# Fitting a minibinder to a metallopeptidase family protein

A phenylalanine stands out in the middle of this site, its ring available for hydrophobic contact and its backbone for strand pairing. It belongs to the target, a metallopeptidase family protein from Thermoprotei, shown here as what may be a single domain. The binder is a 71-residue minibinder. All structures and binding outcomes below come from computation, and none has been measured.

Target sequence: MILLSVRKAIRDYFGRDPGEAGVVFVKAGRGVLGYVELGSRIIKINADAYRSFIDAEGVDASTEYLFVVMLHEYLHIMGILDEREVRRISMDIVERVFGKGSRASRIAEMLADPRDLILRRLGKTPSPYI

Starting binder sequence: NSDEVVLSIIIKLLDLFEENPGIEIEVGLMVEPDPDDEDIVTLTVTIMIKDPDTGEWSSTEEVYVFDLRNQ

Modelled complex:
Amino acid sequence: MILLSVRKAIRDYFGRDPGEAGVVFVKAGRGVLGYVELGSRIIKINADAYRSFIDAEGVDASTEYLFVVMLHEYLHIMGILDEREVRRISMDIVERVFGKGSRASRIAEMLADPRDLILRRLGKTPSPYI
Amino acid sequence: NSDEVVLSIIIKLLDLFEENPGIEIEVGLMVEPDPDDEDIVTLTVTIMIKDPDTGEWSSTEEVYVFDLRNQ
């Protein structure tokens, strides 16, 4: 279960359980892969961005993609708001779970670079939340 | 295994989004471990649809139970 795996990975990394979170797939605007509203524990995943990703990379990359997107937003739920810190911690966790040079690590790198997101998303503004 | 089943459910939900482009749809996923058996997990899928005429949301739930030992 992807969300349970993300929660376990965070708990293993920090030494304490981050608590429960929910996931909702929504149609969202351009440039957003996922987000969480301030004070919410519900991870919103952009279904259009996810479809575009699996169309480009294959459905077999779904576990890695969803893990990386959910992990990013889960760290925001925990109160880590600085995007550079979230991206660094996300990369550390992804490397522990999937290994250096894994598909998940490459996905996490691509999501950390807004210019790469623009190239993959038809040249529109990248997500401010990732 | 359970991850493959969950991913197949998500892919079908993406098809639902694409088959209904004029309709606002949200899909919630909730995963709860069984309190008595950590290898039993319940997945609740909530499909929420906004009526385009009234603006009111309605929902339906589908529940799946997994035994992680048999995945």

That phenylalanine is the target's Phe25. The binder's first strand pairs with the target's backbone at Val23 and Phe25, while its first helix lies across Phe25, Ala47, Tyr50, Arg51 and Val59. The binder's Asp15 and Glu18 form salt bridges with the target's Arg51, and its strands also reach the target's Met1 and Leu4.

Each variant is compared with the working design, meaning the best so far, which is initially the starting binder.

## 1. Position 11

Q: The binder's Ile11, in the first helix, rests against the target's Val59. What happens with valine in place of Ile11?

A: Predicted binding stays about the same, so the working design keeps isoleucine. Valine only grazes the target's Arg51, Ile54 and Val59, while the binder's Phe17 gains contact with the target's Val26. Close packing at position 11 appears dispensable in this design.

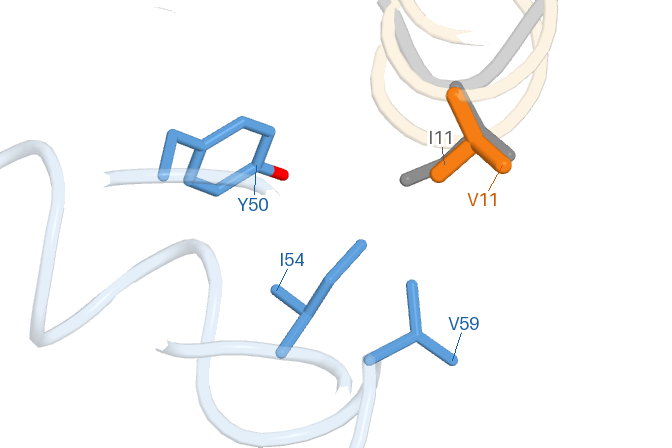
Valine in place of the binder's Ile11, with the old side chain gray, the new one orange and the target's Tyr50, Ile54 and Val59 blue. Each close-up shows one of several predicted models, with close polar atoms joined by dashes; the text counts only contacts that most of the models share.

## 2. Position 10

Q: The binder's helical Ile10 lies against the target's Phe25 and Tyr50. How does leucine in place of Ile10 fare?

A: It is expected to help greatly, and this variant becomes the working design. Leucine meets the same rings. The binder's Leu13 now reaches the target's Phe25 and its Phe17 reaches Val26, although its Asp3 loses a hydrogen bond to the target's Met1 backbone and its Leu7 eases off Ser62. Leucine branches farther from the backbone than isoleucine and suits helices better, which may let the helix settle more comfortably over the aromatic patch.

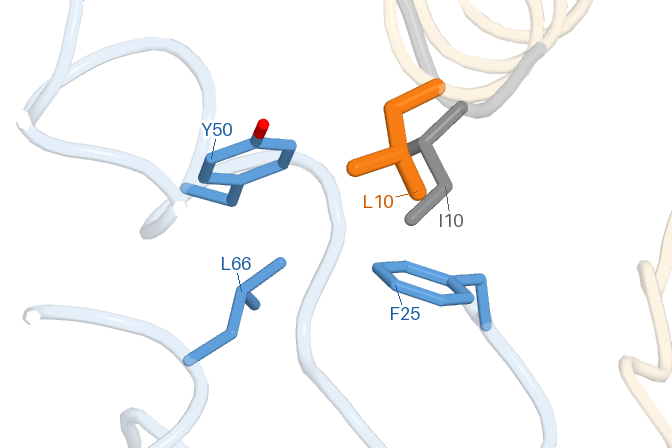
Leucine in place of the binder's Ile10, beside the target's Phe25, Tyr50 and Leu66.

## 3. Positions 13 and 26

Q: The binder's Leu13 touches the target's Phe25, and its first-strand Glu26 lies along the target's Val24 and Val26. What follows from glycine in place of Leu13 together with asparagine in place of Glu26?

A: The pair is expected to hurt badly and is dropped. No reliable bound arrangement emerges. Glycine removes a hydrophobic side chain and tends to loosen helices, while asparagine offers less reach than glutamate. Either or both could be responsible.

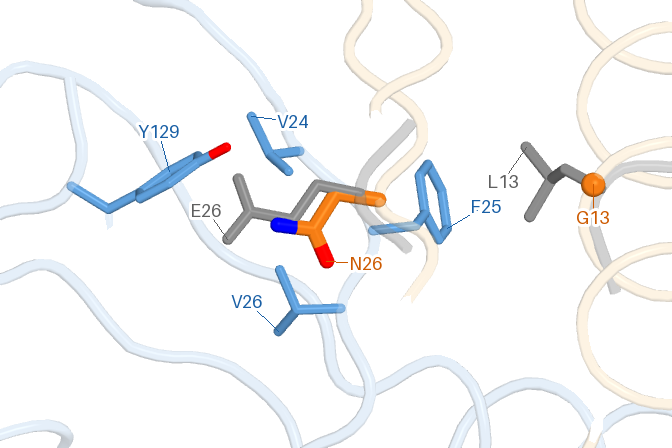
Glycine in place of the binder's Leu13 and asparagine in place of its Glu26, with the target's Val24, Phe25, Val26 and Tyr129.

## 4. Position 7

Q: The binder's Leu7, in the first helix, only brushes the target's Val59 and Ser62. What does asparagine in place of Leu7 do?

A: A steep loss in binding is predicted, and leucine stays. Asparagine actually sits more closely against the target's Val59, so lost contact does not explain the result. A polar amide may be costly beside a hydrophobic surface, and it may support the helix less well.

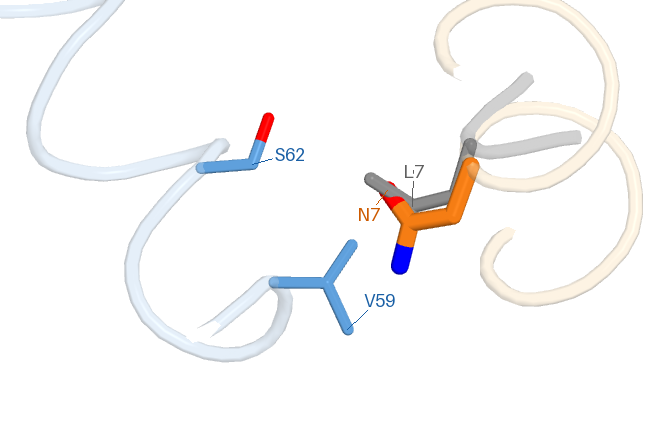
Asparagine in place of the binder's Leu7, near the target's Val59 and Ser62.

## 5. Positions 2 and 11

Q: At the start of the helix, the binder's Ser2 lightly touches the target's Met1; farther along, its Ile11 meets the target's Val59. What about proline in place of both Ser2 and Ile11?

A: This variant is expected to hurt severely and is set aside. The binder cannot be placed on the target with any certainty. Proline lacks the backbone amide hydrogen needed in mid-helix, making position 11 the likelier culprit, though the mutations are not tested separately.

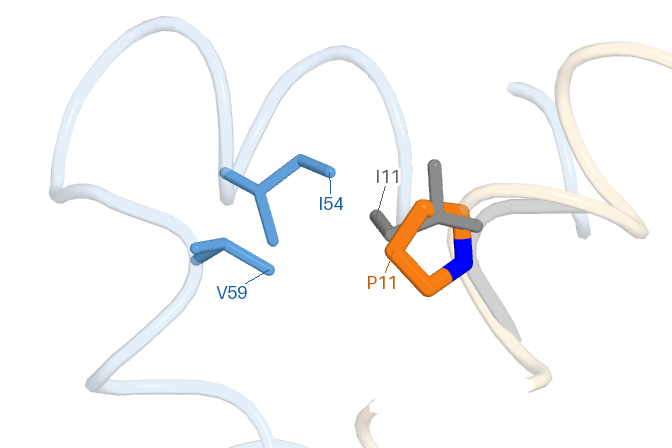
Proline in place of the binder's Ile11, with the target's Ile54 and Val59.

## 6. Position 31

Q: The binder's Val31, in the first strand, nestles against the target's Met1 and Leu4. What is the effect of proline in place of Val31?

A: Proline is expected to help and joins the working design. It keeps those contacts and adds the target's Leu3, while the binder's Leu10 now reaches the target's Leu66. Position 31 lies beyond the residues that pair with the target's strand, so a rigid, nonpolar ring can plausibly fill this hydrophobic corner without disturbing the pairing.

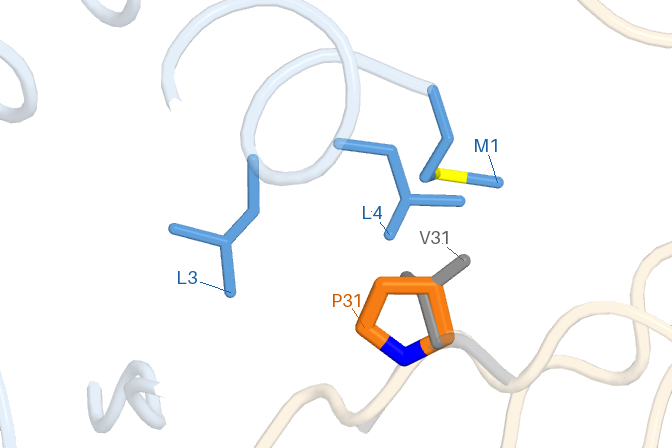
Proline in place of the binder's Val31, against the target's Met1, Leu3 and Leu4.

## 7. Position 48

Q: The binder's Met48, in the second strand, makes glancing contact with the target's Val24. How does phenylalanine in place of Met48 compare?

A: It is expected to hurt considerably, so methionine remains. The ring finds no lasting contact with the target. Elsewhere, the binder's Asp3 and Met30 gain contacts, but its Leu10 leaves the target's Leu66, its Leu13 leaves Phe25, and its Asp15 loses the salt bridge to Arg51. The stiffer, bulkier side chain may shift how the binder sits.

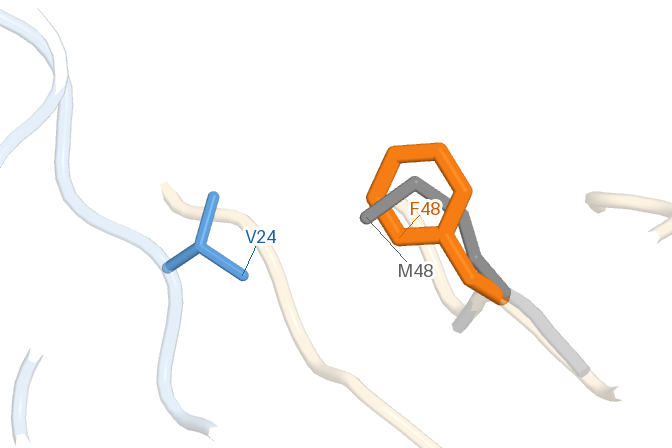
Phenylalanine in place of the binder's Met48, shown with the target's Val24.

## 8. Positions 28 and 47

Q: The binder's first-strand Gly28 skims the target's Val23 and Val24, while its second-strand Ile47 has no consistent target contact. What comes of alanine in place of Gly28 plus threonine in place of Ile47?

A: Together they are expected to help, and both enter the working design. Alanine still only skims the same valines, threonine stays clear of the target, and the binder's Val41 gains contact with the target's Met1. These contacts explain little. Alanine might steady the pairing strand, but neither mutation can be credited alone.

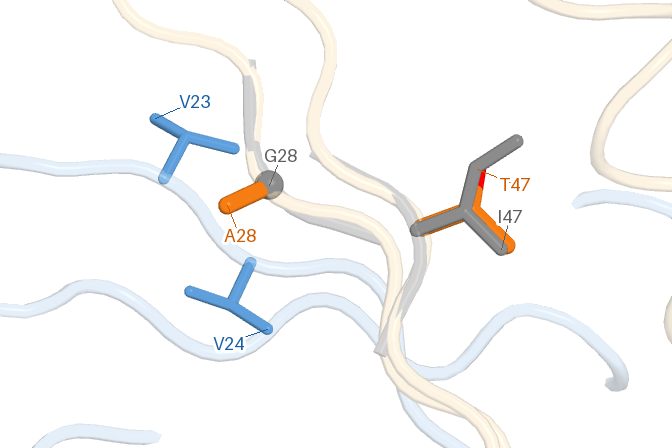
Alanine in place of the binder's Gly28 and threonine in place of its Ile47, with the target's Val23 and Val24.

## 9. Position 48

Q: In the updated working design, the binder's Met48 has no persistent contact with the target. What does phenylalanine in place of Met48 do in this setting?

A: Again it is expected to hurt badly, and it is not kept. The ring stays off the target. The binder's Ser2 and Asp3 gain hydrogen bonds to the backbone at the target's N-terminus, but its Leu7 loses the target's Val59, its Phe17 loses Phe25, and its Asp15 loses Arg51. The effect seems indirect, with the helix's tip attaching at the expense of its main face.

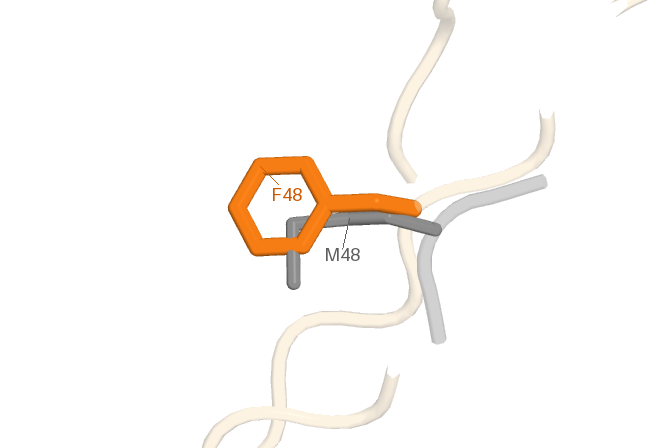
Phenylalanine in place of the binder's Met48, with no target residue near enough to draw.

## 10. Positions 11 and 48

Q: The binder's Ile11 contacts the target's Val59, and its Met48 is clear of the target. How does valine in place of Ile11 fare alongside phenylalanine in place of Met48?

A: Binding is predicted to fall sharply, leaving the working design unchanged. Neither new side chain holds a target contact, and the gains and losses elsewhere repeat those of the previous variant. Phenylalanine alone is enough for such a drop, and valine evidently does not rescue it.

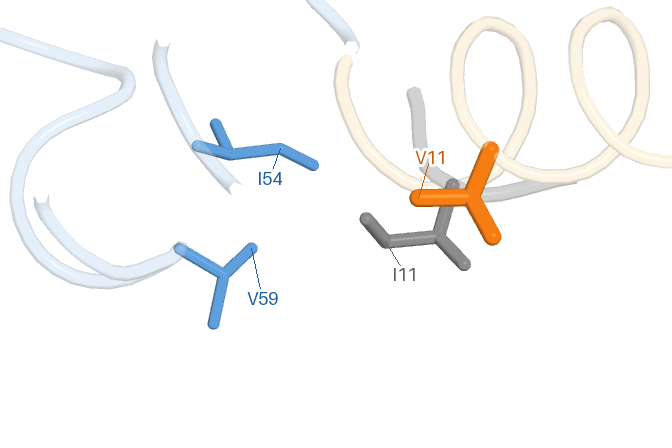
Valine in place of the binder's Ile11, with the target's Ile54 and Val59.

## 11. Position 39

Q: The binder's Asp39 sits in a loop, without regular target contact. What happens with asparagine in place of Asp39?

A: Little difference is expected, and aspartate is retained. Asparagine also stays away from the target. Removing a charge while preserving shape probably matters little outside the interface.

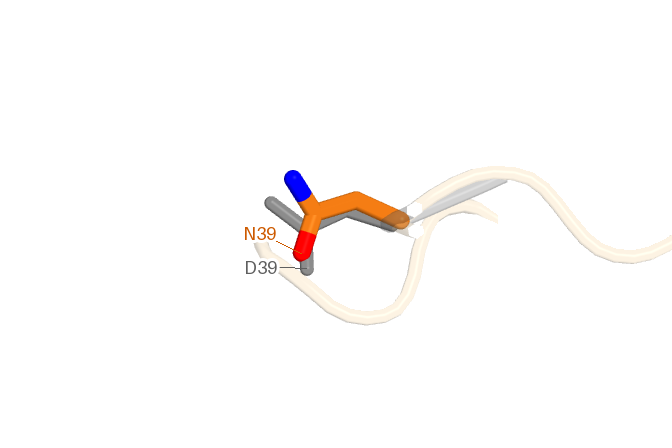
Asparagine in place of the binder's Asp39, with no target residue close enough to show.

## 12. Position 27

Q: The binder's Val27, in the first strand, shares a backbone hydrogen bond with the target's Phe25. What results from phenylalanine in place of Val27?

A: The mutation is expected to hurt a great deal and is discarded. The backbone bond survives, and the binder's Met30 picks up the target's Gly22. However, the binder's Phe17 comes off the target's Phe25 and Val26, and its Leu7 comes off Val59. The larger ring may crowd the neighboring helix out of position.

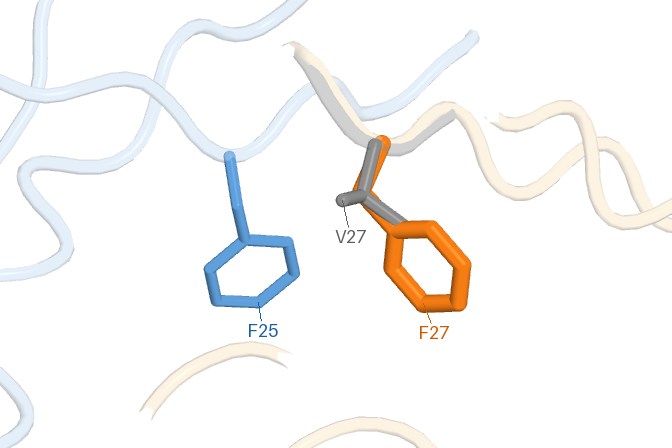
Phenylalanine in place of the binder's Val27, next to the target's Phe25.

## 13. Position 14

Q: The binder's helical Leu14 sits among the target's Ala47, Tyr50 and Arg51. How does tyrosine in place of Leu14 turn out?

A: Tyrosine is expected to hurt severely, so the working design keeps leucine. The model yields no dependable complex. A long, rigid ring with a polar tip probably does not fit the space that leucine occupies against the target's helix.

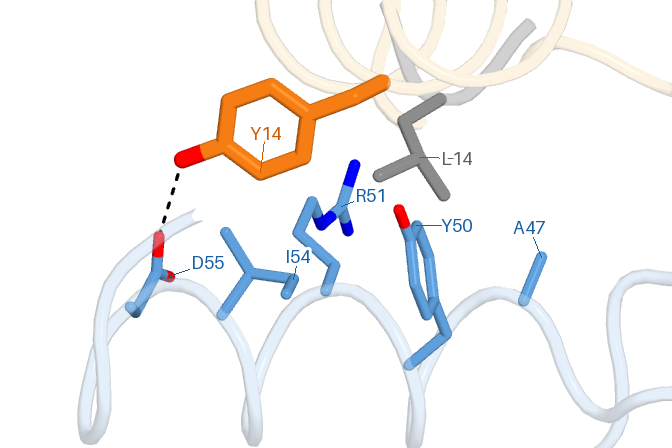
Tyrosine in place of the binder's Leu14, with the target's Ala47, Tyr50, Arg51, Ile54 and Asp55.

## 14. Position 26

Q: The binder's Glu26 runs along the target's Val24 and Val26. What changes with glutamine in place of Glu26?

A: Predicted binding is essentially level, and glutamate stays. Glutamine keeps the same contacts, suggesting that the side chain's nonpolar stem matters more than its charge. This does not settle asparagine's part in variant 3.

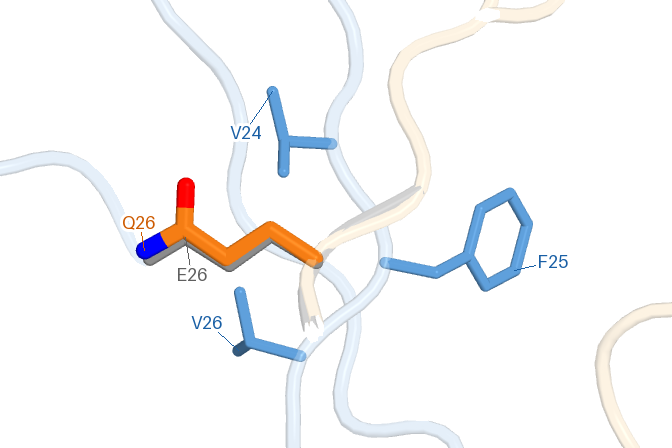
Glutamine in place of the binder's Glu26, beside the target's Val24, Phe25 and Val26.

## 15. Position 31

Q: The binder's Pro31 now lies against the target's Leu3 and Leu4. What is the outcome of lysine in place of Pro31?

A: It is expected to hurt heavily, and proline is kept. No trustworthy binding arrangement is found. Valine and proline both offer compact nonpolar surfaces, whereas a long, charged lysine is probably a poor match for these leucines.

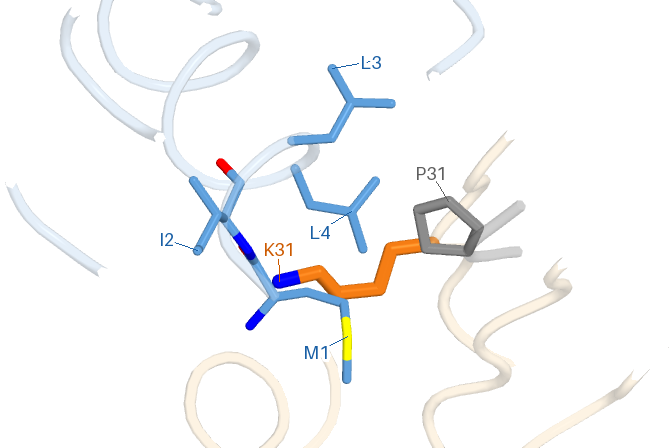
Lysine in place of the binder's Pro31, overlaid on the earlier design's pose with the target's Met1, Ile2, Leu3 and Leu4.

## 16. Positions 7 and 48

Q: The binder's Leu7 now leans on the target's Val59, while its Met48 makes no sustained target contact. What follows from threonine in place of Leu7 with phenylalanine in place of Met48?

A: The combination is expected to hurt greatly and is not adopted. Threonine touches and hydrogen-bonds to the target's Ser62, while phenylalanine remains off the target. The binder's Ser2 and Met30 gain contacts, but its Leu13 and Phe17 lose the target's Phe25, and its Asp15 loses Arg51. Since phenylalanine causes a large predicted loss alone, threonine's own effect is unknown.

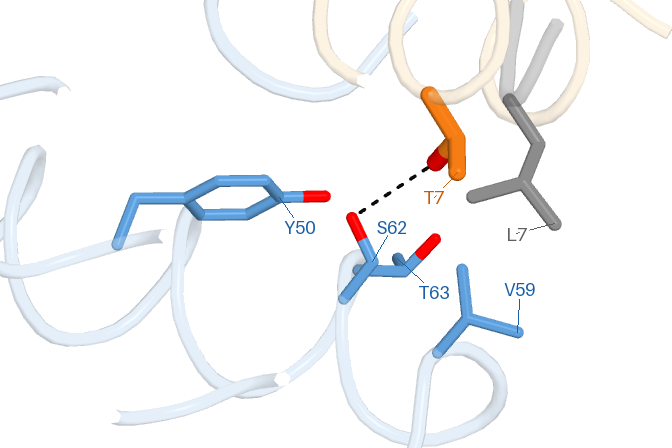
Threonine in place of the binder's Leu7, with the target's Tyr50, Val59, Ser62 and Thr63.

## The best design

The best design is variant 8, which carries leucine in place of Ile10, alanine in place of Gly28, proline in place of Val31 and threonine in place of Ile47. It is predicted to bind far better than the starting binder, with a confidently modelled interface.

Final binder sequence: NSDEVVLSILIKLLDLFEENPGIEIEVALMPEPDPDDEDIVTLTVTTMIKDPDTGEWSSTEEVYVFDLRNQ

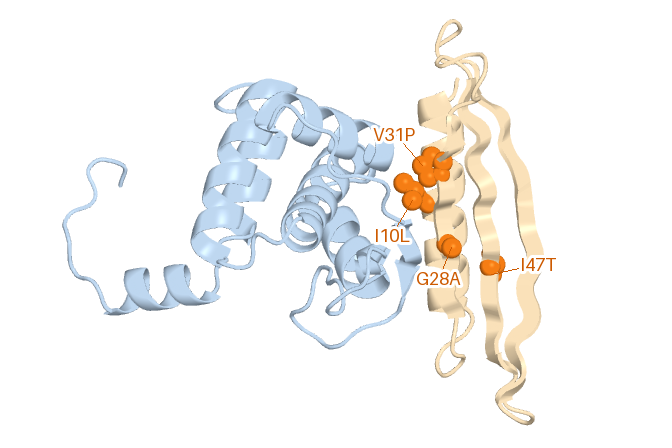
The whole final complex, with the target pale blue, the binder pale orange and the side chains that differ from the start as orange spheres.

## What this target wants

The predictions favor a binder that covers the target's Phe25 with both a strand and a helix. Binder positions 27 and 29 pair with the target's backbone at Phe25 and Val23, with compact valine preferred to phenylalanine at 27. At binder position 26, glutamate or glutamine can lie along the target's valines.

On the binder's helix, the favored pattern is leucine at 10 against the target's Phe25, Tyr50 and Leu66, and leucine at 14 against Ala47, Tyr50 and Arg51. The binder's Leu13 and Phe17 add cover over Phe25, its Leu7 and Ile11 meet Val59, and its Asp15 and Glu18 complement Arg51, though those charges are not tested by mutation. The hydrophobic corner at the target's N-terminus suits proline at binder position 31, accompanied by the binder's Pro33, Val41 and Phe66.

The predictions disfavor the aromatic replacements tried at binder positions 14, 27 and 48, asparagine at 7 and lysine at 31. Glycine or proline in mid-helix also looks risky, although each appears only alongside another mutation. New hydrogen bonds at the edge of the site are not expected to make up for a loosened hold on the target's Phe25 and Arg51.